The target was a methyltransferase domain-containing protein from Veillonella.

Target sequence: HQGHLEKAKPVMEGHITFMDKASMLVAHVVDPQPGERILDCCAAPGGKSMHMASLMNNTGAIMSCDIYDHKFELMNQNAERLGVSIVSTKLQDGRYLPDNWKEQFDRVLVDAPCSGLGILQKKLDMRWRKTQSLLTDLPPLQLEILEKAAEMVKVDGYLVYSTCTINSGENEDVLEKFLVSHKNFIIDPVSFDGLPQAVEGMITTYPPRDQMDGFFMARVKRIS

Starting nanobody binder, numbered sequentially along its chain: QVQLQESGGGLVQAGSSLRLACAATGSFSRIILSGWYRQAPGKQRGMVAIILSNGISLYADSVKGRFTISRDNAKNTVYLQMNSLKPEDTATYYCHALPLLSPDDPDGLPLYWGQGTQVTVSS

Modelled complex:
């Protein structure tokens, strides 16, 4: 998919370049520590879970959830190949996480389902009209997932929200709505040198400016 | 497939400077992300700094203003310039890298680690 787009001659001549993937920064924004217990709410196909496990020196636990169980086989194969033993997979809709997980995780990642507008330059087959209905429908879903995930974070723990879109309706607006209704969470800024932030603690990458995919990341801390 | 070799550690007095280097060799297209983690005795390994191929970087709060991460893409080497060293900086420093193994593999999933180099800062 993305590799084929990068090799298309007309696209490469002035519109698509070999850009770094901003999604690789997400694990560093989560900043998981060895021995911690991590929830990855929308994990499949699992690259971020594997990245976090490596940063944790394969010590601790990661619960990797998604609604698509056929992708867990690939995740398990990759974990075996990489020597990762701390990732467990579970079929769960991020809107309906088990009550006995409440306040059990040091850090929770919501890498939310999104419109994909941040990677449009790499996916020539993406239909413009199809994405318009997603722009209306996704923010309520993203907020619902984020709100349920927030219940799973320990006091003094962290929650990271990320998307692969530049749409502020899925990004800043969702996070702001969450913070208005969840005063027990505050923004915990992560600041990259060379990557400006219009709002402190809300990281957006833009392909023309940053030579990276369009992506959004924010970390919040549970204070009560 | 990727080997990371750290160098430049040692024993220095507080207030001194050191420059760590980490050279990457092996089979890869390019290094997308490089960085340094450190582990002090009795502590867990923690992030010091990371840098992308385009120069975007992230620092731990405890080292901001004193440490500078940089990279030489032609040599596939990442550097950590450590100024105004404190005894609290004493640790084993580990290089890490996220390579793009081929142009057709955009995820670059394997994160590689070096063996570590010791930095000891005496008061």
């Amino acid at each position: 998919h993305q590799g084929h787009l990068e090799k298309a001659k007309p696209v490469m001549e002035g519109h698509i370049t070999f850009m770094d993937k901003a999604s690789m920064l997400v694990a560093h924004v989560v900043d998981p520590q060895p021995g911690e217990r991590i929830l990855d709410c929308c994990a499949a196909p699992g690259g971020k879970s594997m990245h976090m496990a490596s940063l944790m020196n394969n010590t601790g636990a990661i619960m990797s959830c998604d609604i698509y169980d056929h992708k867990f086989e690939l995740m398990n194969q990759n974990a075996e190949r990489l020597g990762v033993s701390i990732v467990s997979t579970k079929l769960q809709d991020g809107r309906y996480l088990p009550d006995n997980w409440k306040e059990q995780f040091d850090r929770v990642l919501v890498d939310a389902p999104c419109s994909g507008l941040g990677i449009l330059q790499k996916k020539l087959d993406m239909r413009w009209r199809k994405t318009q209905s997603l722009l209306t429908d996704l923010p309520p879903l993203q907020l619902e997932i984020l709100e349920k995930a927030a219940e799973m974070v320990k006091v003094d723990g962290y929650l990271v929200y990320s998307t692969c879109t530049i749409n502020s309706g899925e990004n800043e607006d969702v996070l702001e709505k969450f913070l208005v209704s969840h005063k027990n969470f505050i923004i915990d800024p992560v600041s990259f040198d060379g990557l400006p932030q219009a709002v402190e603690g809300m990281i957006t990458t833009y392909p023309p400016r940053d030579q990276m995919d369009g992506f959004f990341m924010a970390r919040v801390k549970r204070i009560s | 497939q990727v080997q990371l070799q750290e160098s430049g550690g040692g024993l220095v007095q507080a207030g001194s400077s050191l420059r760590l280097a980490c050279a990457a060799t092996g089979s890869f297209s390019r290094i997308i992300l490089s960085g340094w983690y450190r582990q002090a005795p009795g502590k867990q390994r923690g992030m010091v700094a990371i840098i992308l191929s385009n120069g975007i970087s992230l620092y731990a709060d405890s080292v901001k203003g004193r440490f500078t991460i940089s990279r030489d893409n032609a040599k596939n080497t990442v550097y950590l310039q450590m100024n105004s060293l404190k005894p609290e900086d004493t640790a084993t420093y580990y290089c890490h890298a996220l390579p793009l193994l081929s142009p057709d593999d955009p995820d670059g999933l394997p994160l590689y680690w070096g063996q570590g180099t010791q930095v000891t800062v005496s008061s």

All structures and changes in binding described here were computed, and none was measured in the laboratory.

The first mutant changed binder Ile50 to Tyr and Ser57 to Val, and its predicted engagement of the target waned sharply relative to the starting design, which remained the incumbent. In CDR2, Ile50 had rested against target His28, while Ser57 had shared a backbone hydrogen bond with target Asp193. The bulkier tyrosine may have crowded the interface, but the mutant had no reliable pose in which to check.

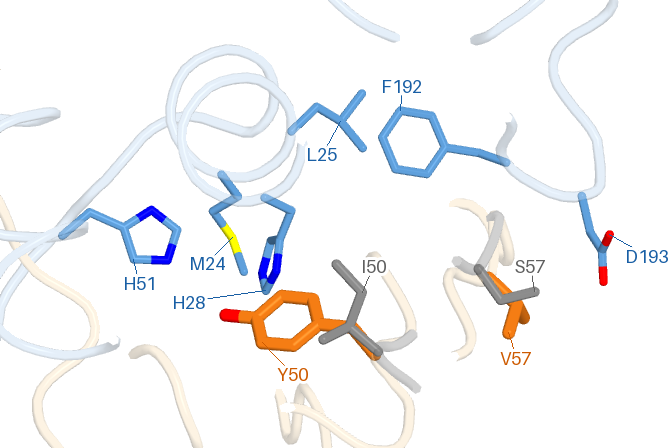
Ile50 to Tyr and Ser57 to Val, with old side chains gray, new ones orange and target residues, including His28 and Asp193, blue. In every panel, a dashed line is a polar contact in that particular model; the text follows the consensus of the predictions, so the two can differ.

With Ser57 to Tyr and Asp107 to Lys, predicted affinity sank far below the incumbent's. Asp107, in CDR3, had formed a salt bridge with target Lys21. Reversing its charge could have turned attraction into repulsion, although the new geometry was uncertain and the tyrosine may also have contributed.

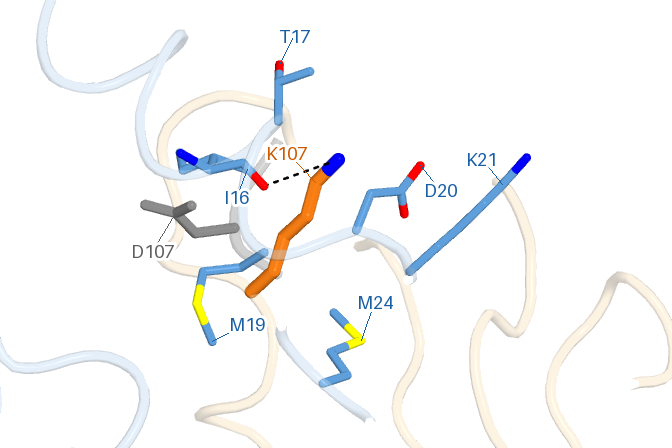
Asp107 to Lys, shown with target Asp20, Lys21 and Met24.

Upon mutation of Ile50 to Thr and Leu58 to Thr, the modelled complex formed far less readily. These CDR2 side chains had covered target His28 and the Val190 and Phe192 pair, respectively. Threonine is smaller and more polar, so lost nonpolar packing was a plausible cause, though no dependable pose emerged.

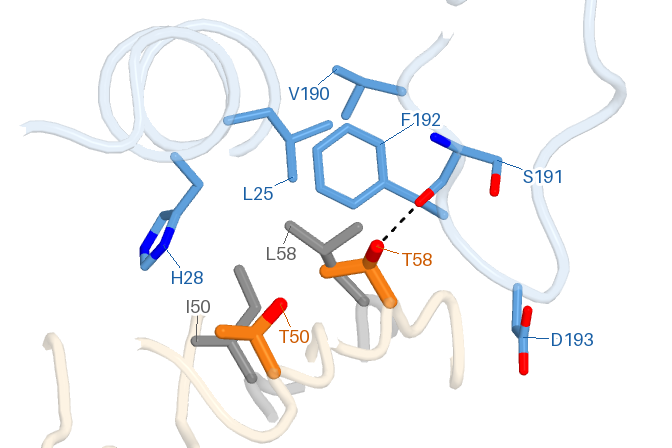
Ile50 to Thr and Leu58 to Thr, with target His28, Val190 and Phe192.

Predicted engagement fell steeply for the mutant carrying Ile32 to Thr and Ile56 to Pro. Ile32 of CDR1 had lain against target Asp20 and Met24, and Ile56 of CDR2 against target Phe192, Gly194 and Leu195. Both mutations reduced hydrophobic surface, and proline might also have distorted the backbone. The new contacts could not be established.

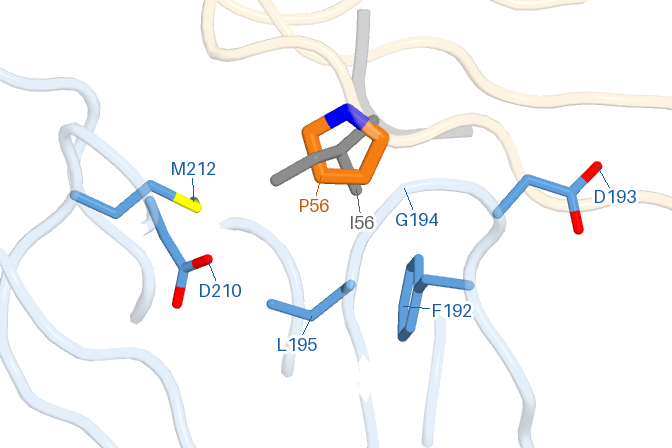
Ile56 to Pro, laid onto the earlier design's pose, with target Phe192, Gly194 and Leu195.

The expected affinity of the Ile50 to Leu and Leu111 to Thr mutant dropped far below the incumbent's. Leu111, in CDR3, had packed against target Ser54 and Leu55, and threonine offered less hydrocarbon for that patch. Leucine at binder position 50 changed only the branching beside target His28, but either mutation could have been responsible, and the mutant's placement was unresolved.

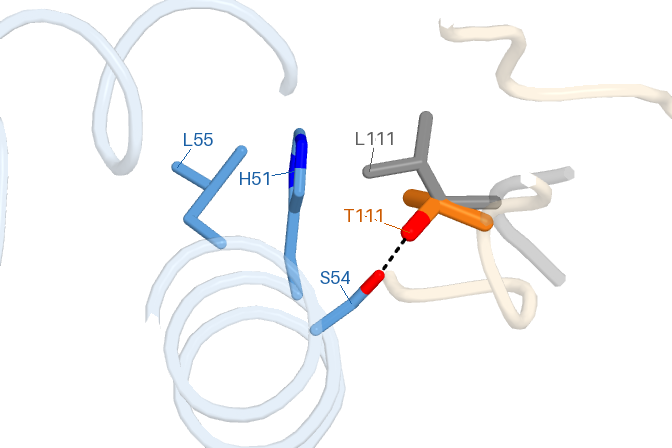
Leu111 to Thr, with target His51, Ser54 and Leu55.

With Ile56 to Tyr alone, the complex was predicted to form much less readily. Isoleucine had fitted against the target loop bearing Phe192, Gly194 and Leu195, whereas the mutant found no convincing pose. This single mutation suggested that the site, in this arrangement, accommodated a compact aliphatic group better than a large aromatic ring.

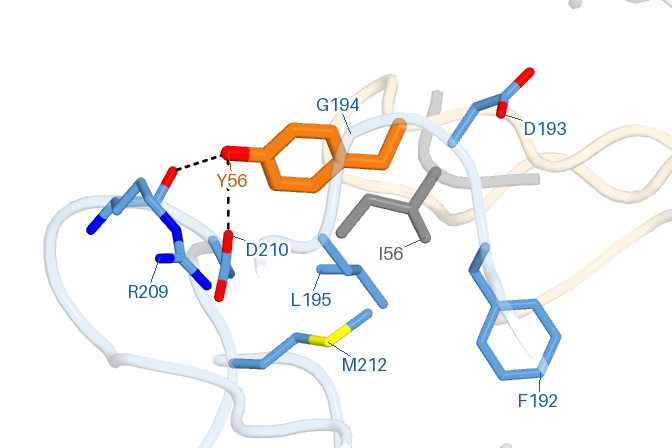
Ile56 to Tyr, with target Phe192, Gly194, Leu195 and Met212.

When Leu52 to Ile accompanied Ile56 to Tyr, computed engagement again waned greatly. Leu52 of CDR2 had contacted target Leu25 and Met212, and its replacement could not be placed with confidence. Since the tyrosine alone sufficed for a large loss, the result showed only that Ile52 did not rescue it.

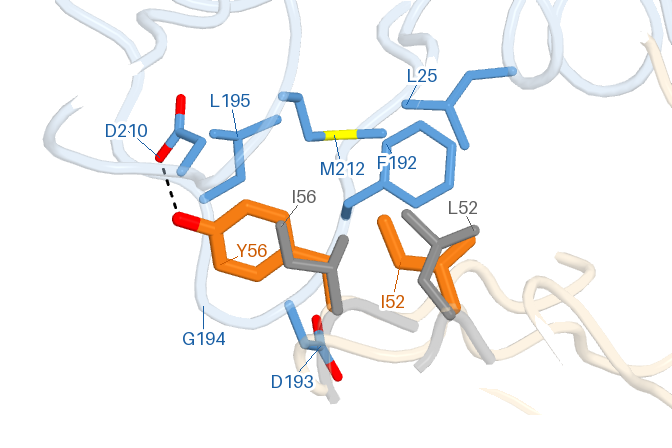
Leu52 to Ile and Ile56 to Tyr, with target Leu25, Phe192 and Met212.

Ile50 to Ala with Ser57 to Asn left predicted affinity far beneath the incumbent's. Alanine removed most of the side chain that had met target His28, perhaps leaving a gap. Binder Ser57 had bonded to target Asp193 through its backbone, so the asparagine's effect was hard to infer without a trustworthy structure.

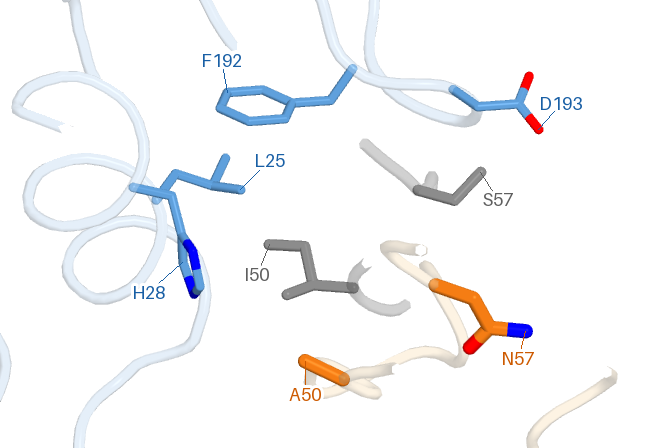
Ile50 to Ala and Ser57 to Asn, with target His28 and Asp193.

Upon mutation of Ser57 to Ile, Tyr59 to Val and Leu111 to Ile, the modelled complex formed far less readily. Binder Ser57 and Tyr59 had both met target Asp193, and Leu111 had met target Ser54 and Leu55. All three replacements branch close to the backbone, which may have disturbed the local fit, but no clear binding mode was obtained.

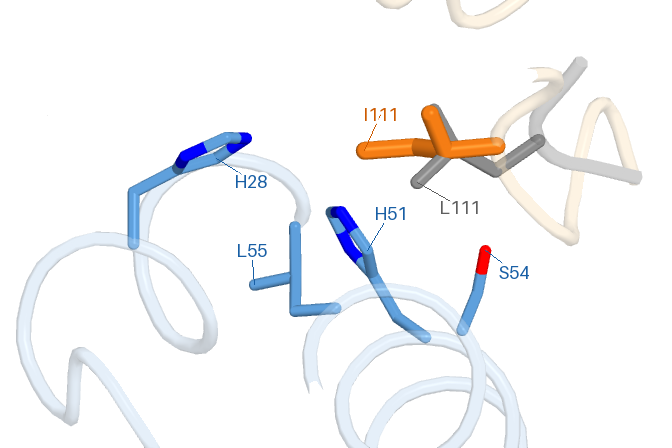
Leu111 to Ile, with target His51, Ser54 and Leu55.

Engagement by the Leu33 to Phe mutant was predicted to wane, and the starting design remained the incumbent. Leu33 of CDR1 had touched target His28, and the phenyl ring extended that contact to target Met24 and His51. The broader packing did not explain the loss, though a nonpolar ring may have been a poor partner for the histidines' polar nitrogens.

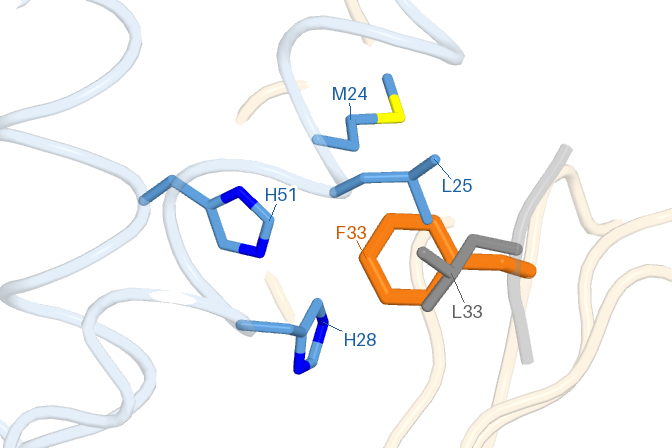
Leu33 to Phe, with target Met24, His28 and His51.

With Leu33 to Glu, Asn54 to Asp and Leu109 to Tyr, predicted affinity rose above the incumbent's, and all three mutations were carried forward. Glu33 retained the packing against target His28 and added hydrogen bonds to it and to His51, which leucine's side chain could not make. In CDR2, Asn54 had bonded to the backbone of target Asp210, whereas Asp54 formed a salt bridge with target Lys21. In CDR3, Leu109 had only grazed target Arg81, while Tyr109 settled against target Met19.

The pose also shifted. Binder Asp105 gained a salt bridge to target Arg81, and binder Trp113 a hydrogen bond to target Asn57. Binder Arg30 and Ile32 parted from target Asp20, and binder Tyr37 from target Leu55. Better polar complementarity was a reasonable interpretation, but no single mutation could be credited.

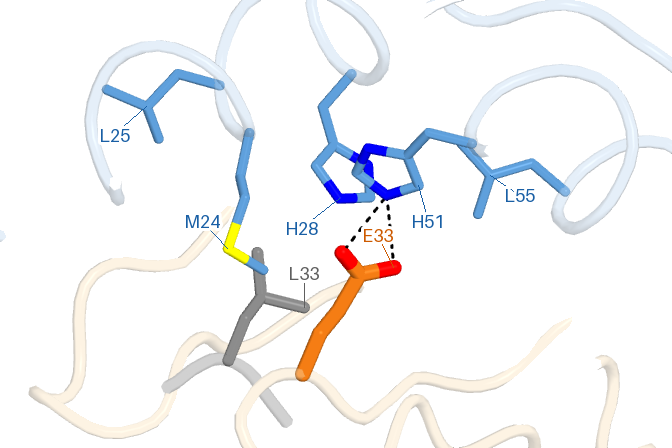
Leu33 to Glu, with target Met24, His28 and His51.

When the new incumbent received Ile50 to Asn, Ile56 to Met and His96 to Tyr, the complex was predicted to form far less readily. The isoleucines had packed against target His28 and the Phe192 loop, and His96 of CDR3 against target Leu55. Added polarity, flexibility and bulk, respectively, might each have disrupted packing, but the resulting pose was too uncertain to interpret.

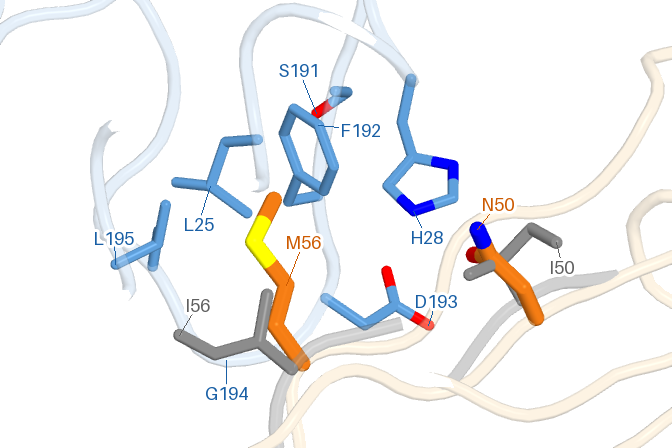
Ile50 to Asn and Ile56 to Met, laid onto the earlier design's pose, with target His28, Phe192 and Leu195.

Computed engagement waned markedly with Leu98 to Glu, Asp107 to Asn and Leu111 to Ile, all in CDR3. Leu98 had only brushed target Met24 and His51, Asp107 had skirted target Phe18, Asn78 and Arg81, and Leu111 had packed against target Ser54. No credible pose remained. Burying a charge near the methionine, removing one near the arginine and altering the leucine's shape were all possible causes.

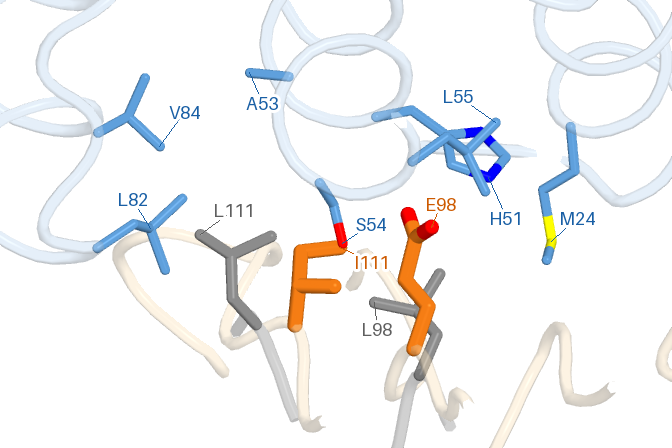
Leu98 to Glu and Leu111 to Ile, laid onto the earlier design's pose, with target Met24, His51 and Ser54.

The predicted affinity of the Ile32 to Leu and Leu52 to Trp mutant climbed far above the incumbent's, and both mutations were kept. Leu32 preserved the contact with target Met24 and reached Phe18 as well. Leu52 had by then been only loosely touching target Lys21, Met24, Leu25 and His28, whereas Trp52 packed against target Lys21 and Met212. A broad indole ring suits the hydrocarbon portions of lysine and methionine and may have filled spare space, although its contribution was not isolated.

As the pose shifted, framework Tyr37 gained a hydrogen bond to target His28 and packing against both His28 and Leu55. Binder Glu33 lost its bond to target His51, and binder Ile56 left target Phe192 and Gly194.

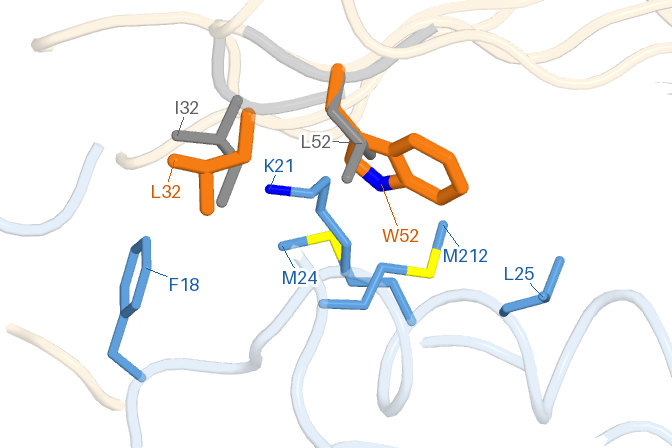
Ile32 to Leu and Leu52 to Trp, with the old binder laid onto the new pose beside target Phe18, Lys21, Met24 and Met212.

Upon mutation of Ile56 to Arg and Leu100 to Tyr, the modelled complex formed less readily, and the incumbent stood. Arg56 kept isoleucine's contacts with target Lys21 and Gln211, reached target Met212 and bonded to the target backbone at Asp210 and Gln211. In CDR3, however, Tyr100 made no stable contact where leucine had met target Phe18. The binder moved, restoring the bond from its Glu33 to target His51 but separating its Tyr37 from target His28 and its Leu98 from target Met24. These losses, or a positive charge beside target Lys21, may have outweighed the new bonds.

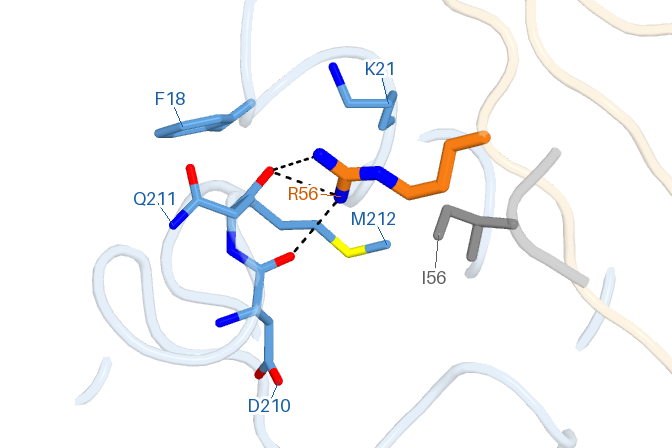
Ile56 to Arg, with target Lys21, Asp210, Gln211 and Met212.

Predicted engagement by the Pro110 to His mutant intensified, making it the incumbent. This CDR3 proline had touched target Leu82, and histidine extended the contact to target Ser54 and Val84. Neighbouring Tyr109 gained packing against target Gly47 and a backbone hydrogen bond with target His51, while framework Asp61 bonded to the backbone of target Asp193. The benefit may have reflected both the larger side chain and release of proline's backbone constraint.

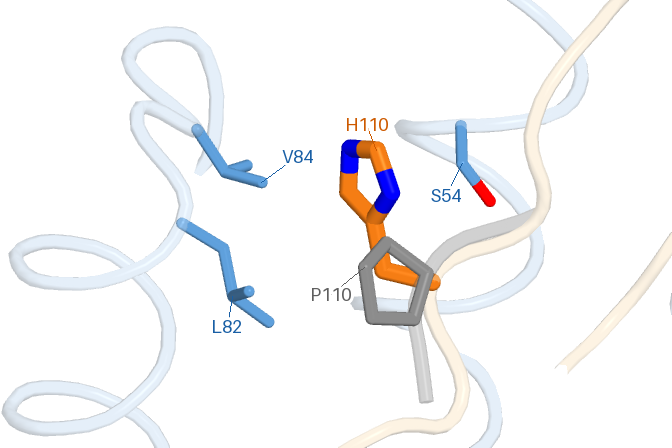
Pro110 to His, with target Ser54, Leu82 and Val84.

That mutant was the best design overall, with a confidently modelled interface and predicted binding far better than at the start. It carried Ile32 to Leu, Leu33 to Glu, Leu52 to Trp, Asn54 to Asp, Leu109 to Tyr and Pro110 to His.

Final sequence: QVQLQESGGGLVQAGSSLRLACAATGSFSRILESGWYRQAPGKQRGMVAIIWSDGISLYADSVKGRFTISRDNAKNTVYLQMNSLKPEDTATYYCHALPLLSPDDPDGYHLYWGQGTQVTVSS

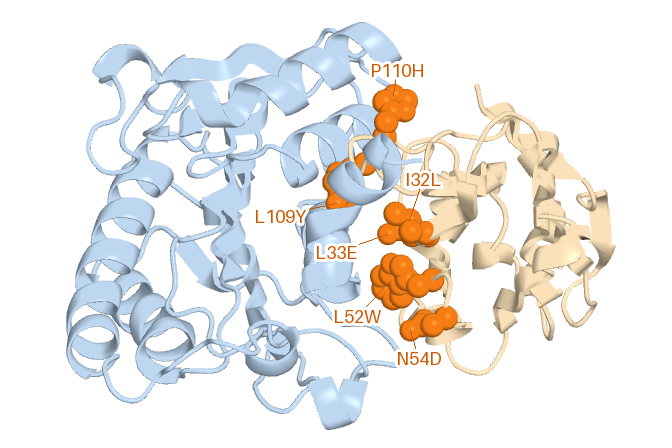
The whole final complex, with the target pale blue, the binder pale orange and side chains differing from the start as orange spheres.

Against this target, the predictions favored matched polar groups set among close nonpolar packing. Target His28 was served by a hydrogen-bonding acid at binder position 33, supported by Tyr37 and Ile50. Target Lys21 was paired with an acid at position 54 and flanked by a large aromatic at 52 and isoleucine at 56. Binder leucines covered target Met24 from positions 32 and 98, Phe18 from 100, the Phe192 loop from 58, and Ser54 and Leu55 from 111. In CDR3, the favored design placed Asp107 against target Arg81, tyrosine at 109 against target Met19 and histidine at 110 against target Leu82 and Val84. Among the retained mutations, only that histidine was tested alone.

The predictions disfavored phenylalanine at binder position 33 and tyrosine at 56 in the starting design. Every mutant that replaced Ile50, Ile56, Ser57 or Leu111 also fared worse, although nearly all carried other mutations. They therefore favored preserving these residues, with caution even toward conservative replacements, and gave no support to adding bulk merely to make more contacts.